The target is a 3'-5' exonuclease domain-containing protein from the grass Lolium, and the sequence used may cover only one domain. The site is formed mainly by β-strands that present both hydrophobic and polar side chains, with some adjoining loop residues. The binder is a nanobody (VHH). All structures and binding effects described here are computed, and none is measured.

Target sequence: MEHLARNPAPLTQVYHLMAEGMSFKVMVALRARRVEKWIKCVKRDYLENAPIKCVGLDCEFTNPREGDQRAAILQLSAVSENLVFQICRADEVPQALKEFLQDGSIRFCGAAIGKDVEKLSPYDIHITSAYDLQ

Starting nanobody: QVQLVESGGGLVQAGGSLRLSCAASGSSDYIFAMGWYRQAPGKQREVVATSLSSGRTNYADSVKGRFTISRDNDKNTVDLQMNNLKPEDTADYYCRAFALGPDGTVKSYWGQGTQVTVSS

Predicted complex (target, then binder):
Amino acid sequence: MEHLARNPAPLTQVYHLMAEGMSFKVMVALRARRVEKWIKCVKRDYLENAPIKCVGLDCEFTNPREGDQRAAILQLSAVSENLVFQICRADEVPQALKEFLQDGSIRFCGAAIGKDVEKLSPYDIHITSAYDLQ
Amino acid sequence: QVQLVESGGGLVQAGGSLRLSCAASGSSDYIFAMGWYRQAPGKQREVVATSLSSGRTNYADSVKGRFTISRDNDKNTVDLQMNNLKPEDTADYYCRAFALGPDGTVKSYWGQGTQVTVSS
């Protein structure tokens, strides 16, 4: 049986998507501080010693009728740790996230990732190593 | 509201294959994860495989190497290719989707299920 652990909405919500040891989880985050913690843990636990550093990336975009389009949601996936960051509604975009995405030693991978990269630039986010899986 | 429509279940002999399909419709919410779950008679529902919109996948140990989950983000579909089926794979199979709305609320949705029976 899968356990869904839900923190108080809408700030932070954690979902465990595999029941076996609770090892595959998604953090749905609104606050920069949660994003900073996620990055720190992922770098320490999964990326620091990895021979190839690869992180999955996906975005959802804002409604173009509501102004210039930008990323509304940023998903990042590293091994069993996954983040869904509501970037357009966040209190701030943390410097740690900008530095994480600019780190040239990390390959960011996704389908049609070029458009995702474009729509992150309004947040002053620049991805150094993006790889399109399409 | 997200609506999930499953297809592909049926009766198959042990060692055979089936492909399950699930399509999500009816909402502009961001579906950040989709997956397949199963429930055998008298047992608790268990996760089989999950796919994130970022491309990350994961599998229950009992199906690794035999089942492959695949997702099309543009169509919001998720398929489960089930190979080398065993009688213990007999269950109702359910599609699940996790959606994040513009208000920051997460909801999960279930399909009605599709029966898979593996005969020996």
């Amino acid at each position: 049986m899968e356990h869904l652990a839900r923190n108080p909405a809408p700030l932070t919500q954690v979902y465990h998507l595999m029941a076996e040891g609770m090892s595959f989880k998604v953090m749905v985050a609104l606050r920069a501080r949660r994003v900073e913690k996620w990055i720190k843990c992922v770098k320490r636990d999964y990326l620091e010693n990895a021979p190839i550093k690869c992180v999955g990336l996906d975005c959802e975009f804002t409604n173009p009728r509501e102004g210039d389009q930008r990323a509304a949601i940023l998903q990042l996936s590293a091994v069993s740790e996954n983040l869904v960051f509501q970037i357009c509604r966040a209190d701030e975009v943390p410097q740690a996230l900008k530095e994480f995405l600019q780190d040239g030693s990390i390959r960011f991978c996704g389908a049609a990732i070029g458009k995702d990269v474009e729509k992150l630039s309004p947040y002053d986010i620049h991805i150094t190593s993006a790889y399109d899986l399409q | 509201q997200v609506q999930l429509v499953e297809s592909g279940g049926g009766l198959v002999q042990a060692g055979g294959s089936l492909r399950l399909s699930c399509a999500a419709s009816g909402s502009s919410d961001y579906i950040f994860a989709m997956g397949w779950y199963r429930q055998a008679p008298g047992k608790q529902r268990e996760v089989v495989a999950t796919s994130l919109s970022s491309g990350r996948t994961n599998y229950a140990d009992s199906v690794k190497g035999r089942f492959t989950i695949s997702r099309d983000n543009d169509k919001n579909t998720v398929d489960l290719q089930m190979n080398n089926l065993k009688p213990e794979d007999t269950a109702d199979y359910y599609c699940r989707a996790f959606a994040l709305g513009p208000d920051g609320t997460v909801k999960s949705y279930w399909g009605q299920g599709t029966q898979v029976t593996v005969s020996s």

Numbering is sequential along each chain and follows no antibody scheme. In the starting model, Tyr30 of the binder's CDR1 meets target Asp58, Glu60, Ile73 and Gln75. CDR2 lies against target Phe24, Gly56 to Asp58, and Ser77, while CDR3 reaches target Tyr15, Leu17 and Val28. Each candidate derives from the incumbent, the best design so far.

## Candidate 1: V106P

Computed against the starting design, V106P is negative for binding. In CDR3, Val106 rests against target Gln13, Tyr15 and Val28, and proline loses the Val28 contact. New contacts form elsewhere, but binder Tyr30 loses its hydrogen bond to target Gln75, suggesting that the constrained backbone disturbs the wider fit. Valine stays.

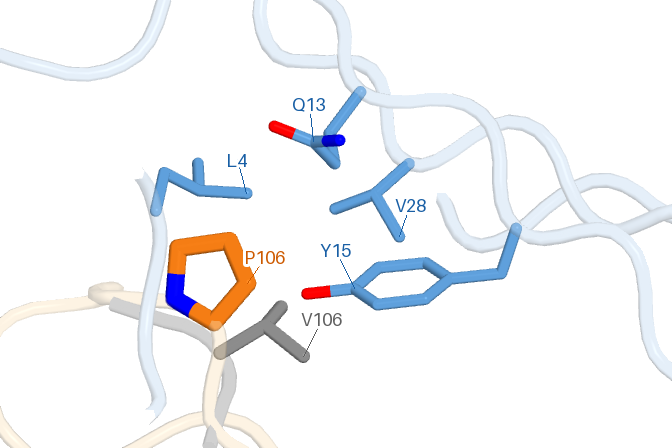
V106P beside target Gln13, Tyr15 and Val28, with the old side chain gray, the new one orange and target residues blue. The close-ups each come from a single predicted structure, whose polar contacts are dashed; the text goes by what most predictions agree on, which may be fewer bonds.

## Candidate 2: Y30N+R56L

Introduced together, Y30N+R56L severely compromise predicted affinity and are discarded. Binder Tyr30 hydrogen-bonds to target Asp58 and Gln75, while Arg56 in CDR2 bonds to the backbone of target Val79. Asparagine has less reach than tyrosine, and leucine offers no side-chain hydrogen bond. The variant cannot be placed reliably, however, and neither mutation can be blamed individually.

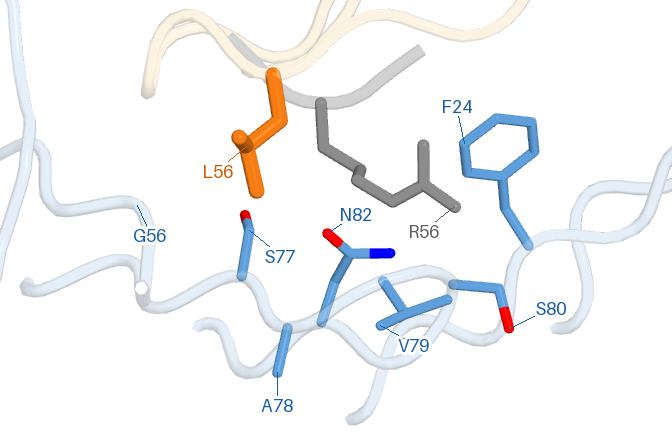
R56L near target Phe24, Ser77, Val79 and Asn82.

## Candidate 3: Y30N+V106N

Y30N+V106N is predicted to make a much worse binder, and the starting design stands. No dependable complex emerges. The pair removes the CDR1 ring lying against target Glu60 and Ile73 and makes the CDR3 neighbour of target Tyr15 and Val28 polar. The recurrence of Y30N casts suspicion on it without isolating its effect.

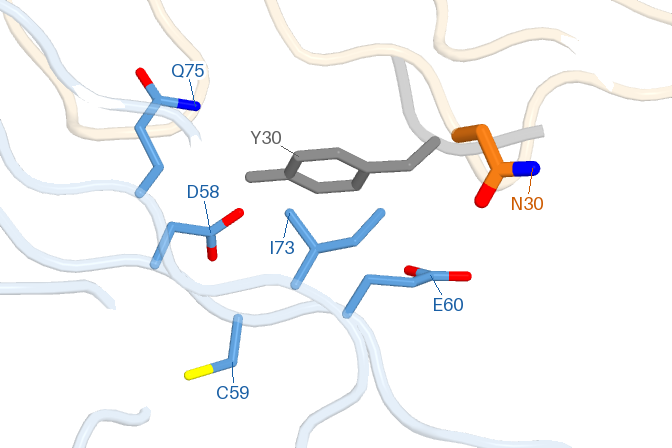
Y30N, with the variant laid onto the earlier design's pose, near target Asp58, Glu60, Ile73 and Gln75.

## Candidate 4: S54T

Modelled engagement of the target intensifies with S54T. In CDR2, Ser54 contacts target Gly56, Leu57 and Gln75 and hydrogen-bonds to Ser77. Threonine preserves all of this and adds packing against target Asp58 and Ser77. Its extra methyl group probably fills spare room while the hydroxyl keeps its partner. This candidate becomes the incumbent.

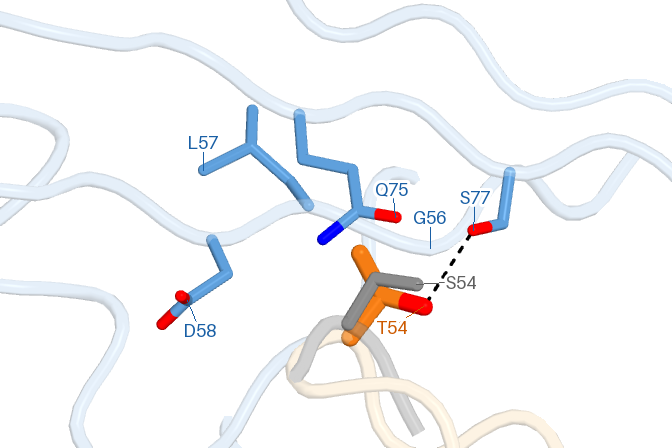
S54T among target Gly56, Leu57, Asp58, Gln75 and Ser77.

## Candidate 5: S53P

In the presence of S53P, predicted binding appears enhanced, and the mutation joins S54T. Ser53 in CDR2 hydrogen-bonds to target Asp58 and Gln75, whereas proline simply sits against both. Hydrogen bonds from binder Asn73 and Gly104 also disappear in this model, so the contacts alone do not explain the gain. Proline may hold the loop in a shape that suits the site.

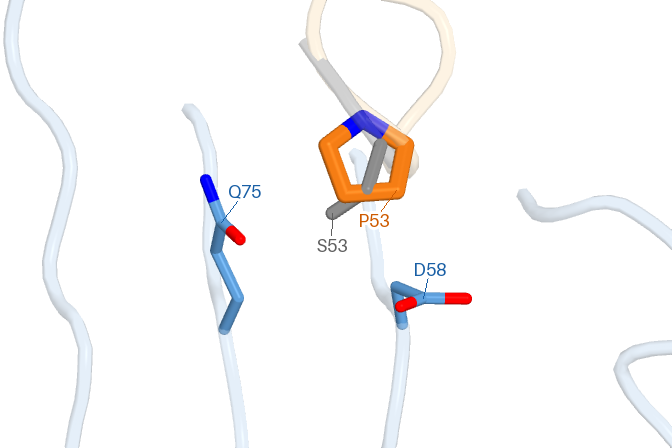
S53P beside target Asp58 and Gln75.

## Candidate 6: N58L

The N58L variant is expected to bind far less strongly than the incumbent and is dropped. Asn58 in CDR2 only grazes target Phe24, yet leucine leaves the binder without a well-defined placement. So marginal a contact does not account for the loss; an effect on the nanobody's own conformation is possible.

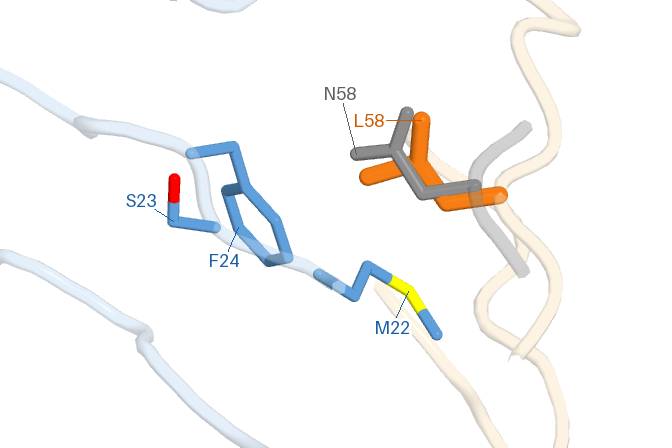
N58L near target Met22, Ser23 and Phe24.

## Candidate 7: Y30F

Computed against the incumbent, Y30F is strongly negative for binding. The CDR1 ring still meets target Glu60 and Ile73 and now touches Val84, but the hydrogen bonds to target Asp58 and Gln75 vanish. Binder Thr54 also slips away from Asp58. Since only a hydroxyl is removed, its polar interactions appear to supply something that aromatic packing cannot. Tyrosine is retained.

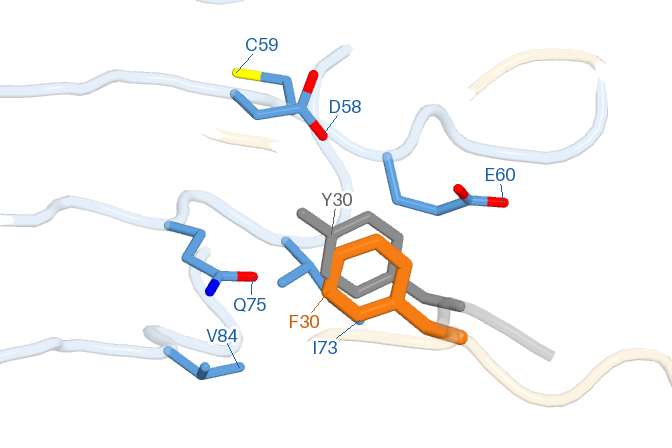
Y30F among target Asp58, Glu60, Ile73, Gln75 and Val84.

## Candidate 8: L52F+R56N

Introduced into CDR2, L52F+R56N improves predicted affinity, and both mutations are carried forward. Phe52 contacts target Phe24 and Asn82, as leucine does. Asn56 keeps arginine's contact with target Ser77 and its hydrogen bond to the Val79 backbone, while giving up packing against Val79. An aromatic pairing may fit better, or a shorter side chain may form the same bond at less cost in flexibility, but the contributions cannot be separated.

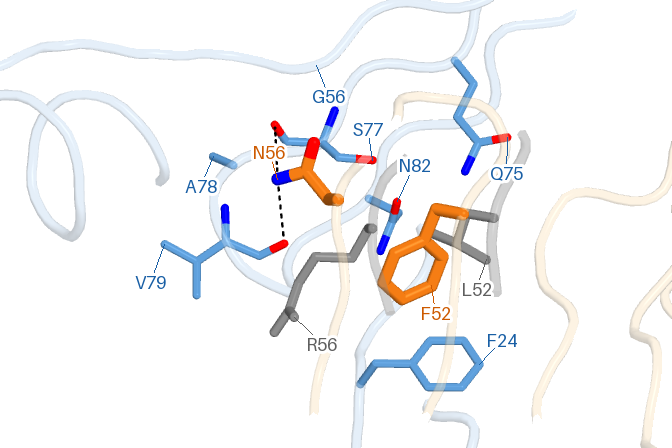
L52F+R56N beside target Phe24, Ser77, Val79 and Asn82.

## Candidate 9: F52E

F52E yields what is predicted to be a much poorer binder, so Phe52 stays in CDR2. Glutamate still touches target Phe24 but loses Asn82. Despite new contacts from binder Pro53 and Thr54, CDR1 loses the hydrogen bonds from Tyr30 to target Asp58 and from the Phe32 backbone to target Gln75. A charge against an aromatic surface is probably costly to desolvate and may unsettle both loops.

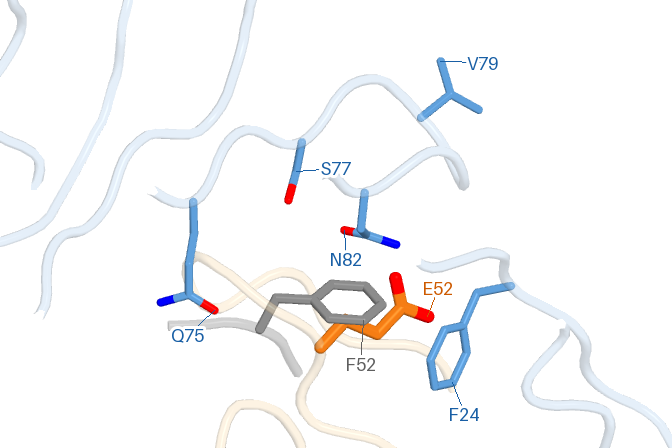
F52E near target Phe24, Gln75, Ser77 and Asn82.

## Candidate 10: Y30S+T54I

Computed engagement wanes sharply with Y30S+T54I, which is set aside. The new contacts are unknown because no trustworthy arrangement is obtained. Serine in CDR1 probably cannot reach target Asp58 and Gln75 as tyrosine does, and isoleucine in CDR2 lacks the hydroxyl that bonds to target Ser77. Either change could be responsible.

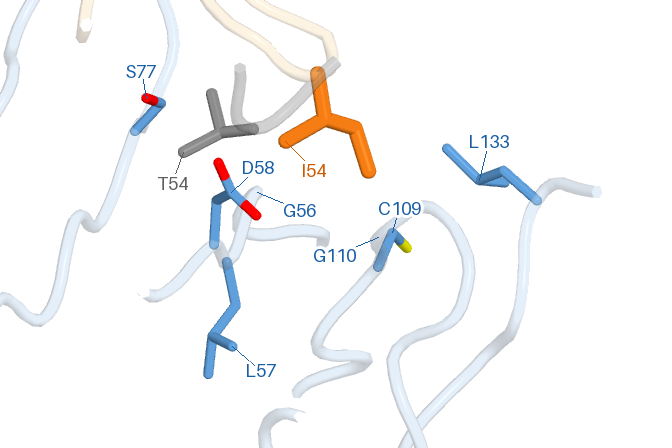
T54I among target Gly56, Leu57, Asp58 and Ser77.

## Candidate 11: P102G

With P102G present, modelled binding appears unaffected. Proline and glycine alike only brush target Arg89, consistent with a peripheral role for this CDR3 position. Binder Asn58 gains a contact with target Ser80, and binder Ser108 a hydrogen bond to target Glu2, without evident benefit. The incumbent is unchanged.

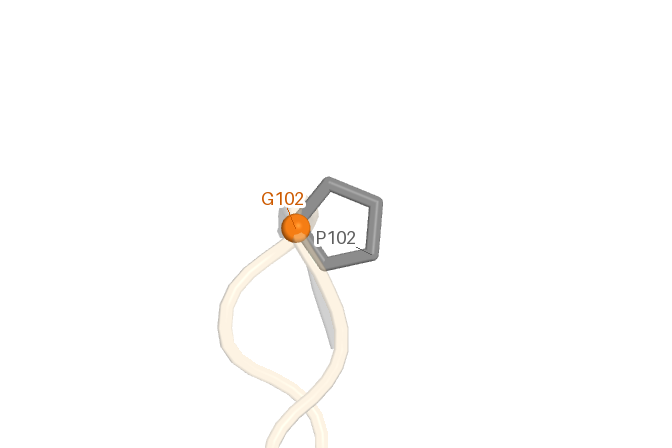
P102G, with no target residue close enough to be drawn.

## Candidate 12: Y30L+P53H

The Y30L+P53H variant is predicted to bind much less strongly and is not kept. Leu30 in CDR1 preserves packing against target Glu60 and Ile73 but cannot hydrogen-bond to Asp58 or Gln75. His53 in CDR2 retains target Asp58 and loses Gln75, as does the backbone of binder Phe32 for the latter. This retreat from Gln75 plausibly outweighs contacts gained elsewhere in CDR2, although each mutation's share is unknown.

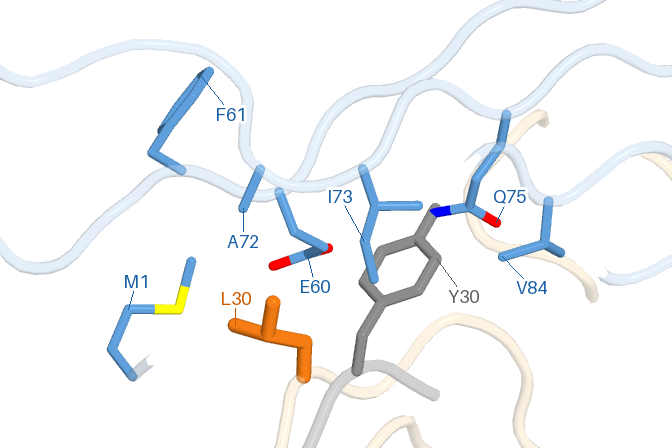
Y30L near target Glu60, Ile73, Gln75 and Val84.

## Candidate 13: L100Y

Relative to the incumbent, L100Y is computed to be strongly negative for binding. Leu100 in CDR3 lies against target Val28 and Gln86. Tyrosine instead meets target Ile52 as the nanobody shifts, and contacts with target Ala19 and Met22 are lost. The larger ring may not fit where leucine sits, and leucine is retained.

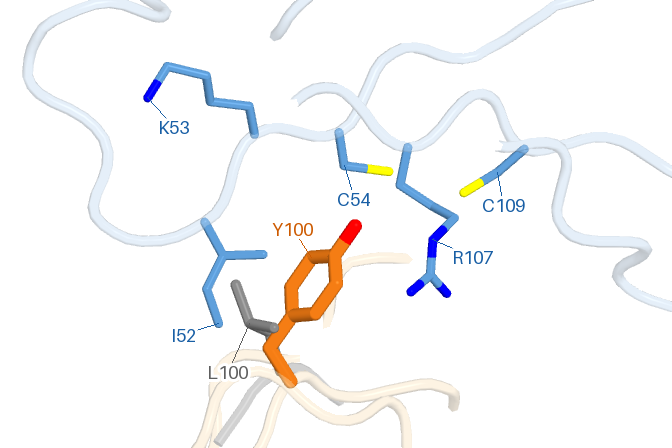
L100Y, with the old binder laid onto the new pose, near target Ile52, Lys53, Cys54 and Arg107.

## Candidate 14: T54H

Placed in CDR2, T54H severely compromises expected affinity and is rejected. Histidine keeps target Gly56 and Leu57 and extends to Gly110 and Ala111, bonding to the Ala111 backbone. It abandons threonine's contacts with target Asp58, Gln75 and Ser77, including the Ser77 hydrogen bond. The ring seems too bulky for the original niche.

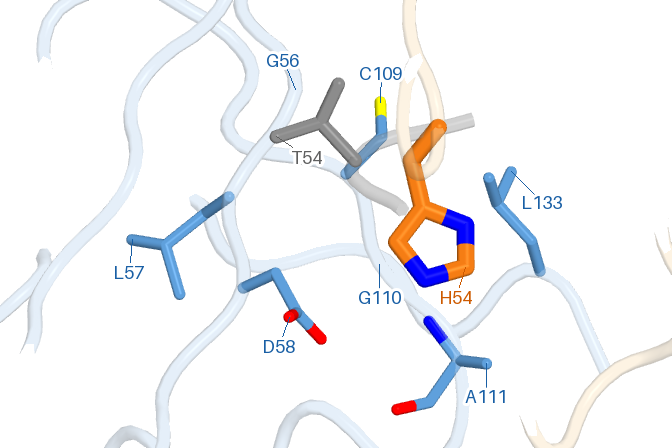
T54H beside target Gly56, Leu57, Gly110 and Ala111.

## Candidate 15: T54Q

T54Q is modelled as a much worse binder, leaving threonine in CDR2. Glutamine keeps the hydrogen bond to target Ser77 and adds one to Asn82, but loses packing against target Asp58. These contacts hardly explain so large a decline. Compact shape may matter here as well as hydrogen bonding, which would also fit the results for serine and histidine.

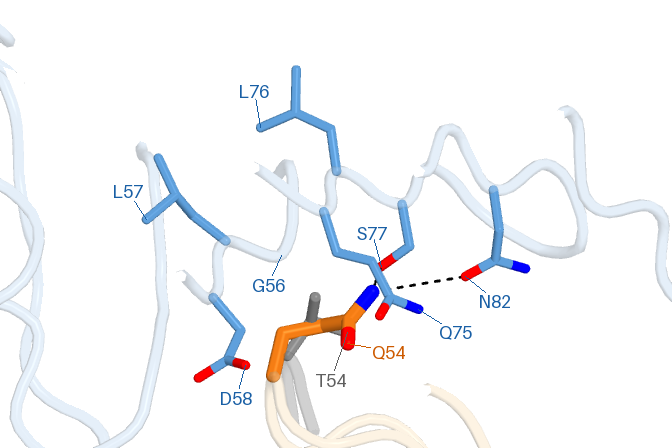
T54Q among target Asp58, Gln75, Ser77 and Asn82.

## Candidate 16: Y59Q

Predicted engagement persists essentially unchanged with Y59Q, which is not adopted. Tyr59 in CDR2 makes only glancing contact with target Met22, and glutamine has no consistent partner. Neighbouring binder Asn58 gains a hydrogen bond to the backbone of target Ser23. Position 59 seems to contribute little directly.

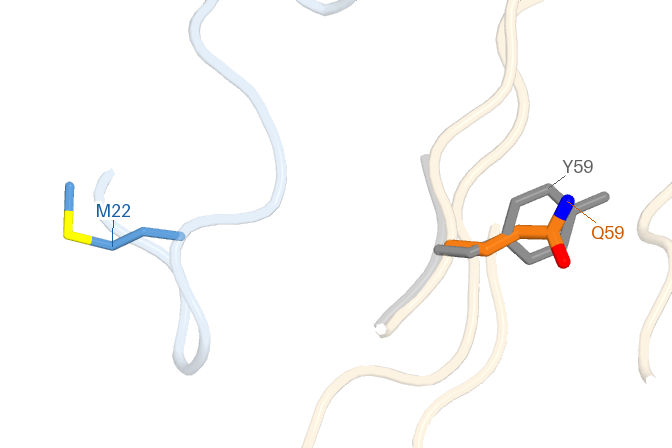
Y59Q near target Met22.

## Candidate 17: F98D

In the presence of F98D, computed binding appears about the same, and the incumbent stands. Phe98 in CDR3 contacts target Leu17 and Phe24, whereas aspartate keeps only Leu17. The contacts do not explain why a charge is tolerated beside these hydrophobic residues, though partial exposure to solvent could allow it.

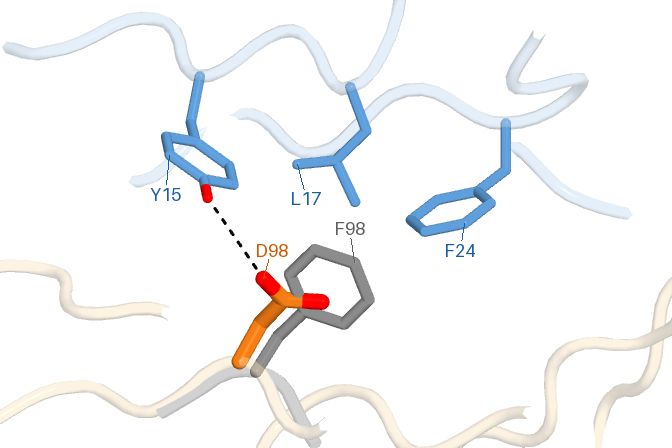
F98D near target Tyr15, Leu17 and Phe24.

## The resulting design and the target's preferences

The best design overall is candidate 8, which carries L52F+S53P+S54T+R56N, all in CDR2. It is predicted to bind far better than the starting nanobody, and its interface is modelled with confidence.

Final nanobody: QVQLVESGGGLVQAGGSLRLSCAASGSSDYIFAMGWYRQAPGKQREVVATSFPTGNTNYADSVKGRFTISRDNDKNTVDLQMNNLKPEDTADYYCRAFALGPDGTVKSYWGQGTQVTVSS

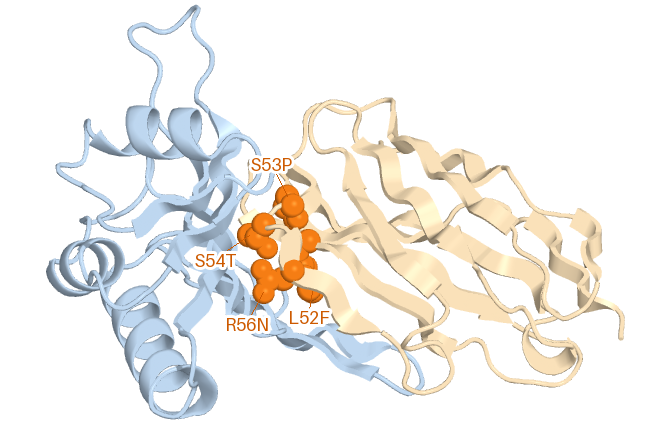
The final complex, with the target pale blue, the binder pale orange and the side chains of L52F+S53P+S54T+R56N as orange spheres.

The predictions favor a binder anchored on target Asp58, Gln75 and Ser77. Binder position 30 calls for tyrosine, whose ring lies against target Glu60 and Ile73 while its hydroxyl bonds to Asp58 and Gln75. Position 54 suits a compact hydroxyl-bearing residue, with threonine preferred over serine, and position 53 does better with proline than with serine. Aromatic Phe52 against target Phe24 and short, polar Asn56 at the target Val79 backbone are favored as a pair.

Around this centre, the models favor keeping binder Leu100 over a larger aromatic, Val106 over proline and, for unclear reasons, Asn58 over leucine. Binder Phe32 covers target Val26 and Val84, although its importance is untested. Positions 59, 98 and 102 each tolerate the substitution tried, without gain. The changes to avoid are removing the Tyr30 hydroxyl, placing a negative charge at position 52, and enlarging position 54 beyond threonine, even when the larger side chain offers a new hydrogen bond.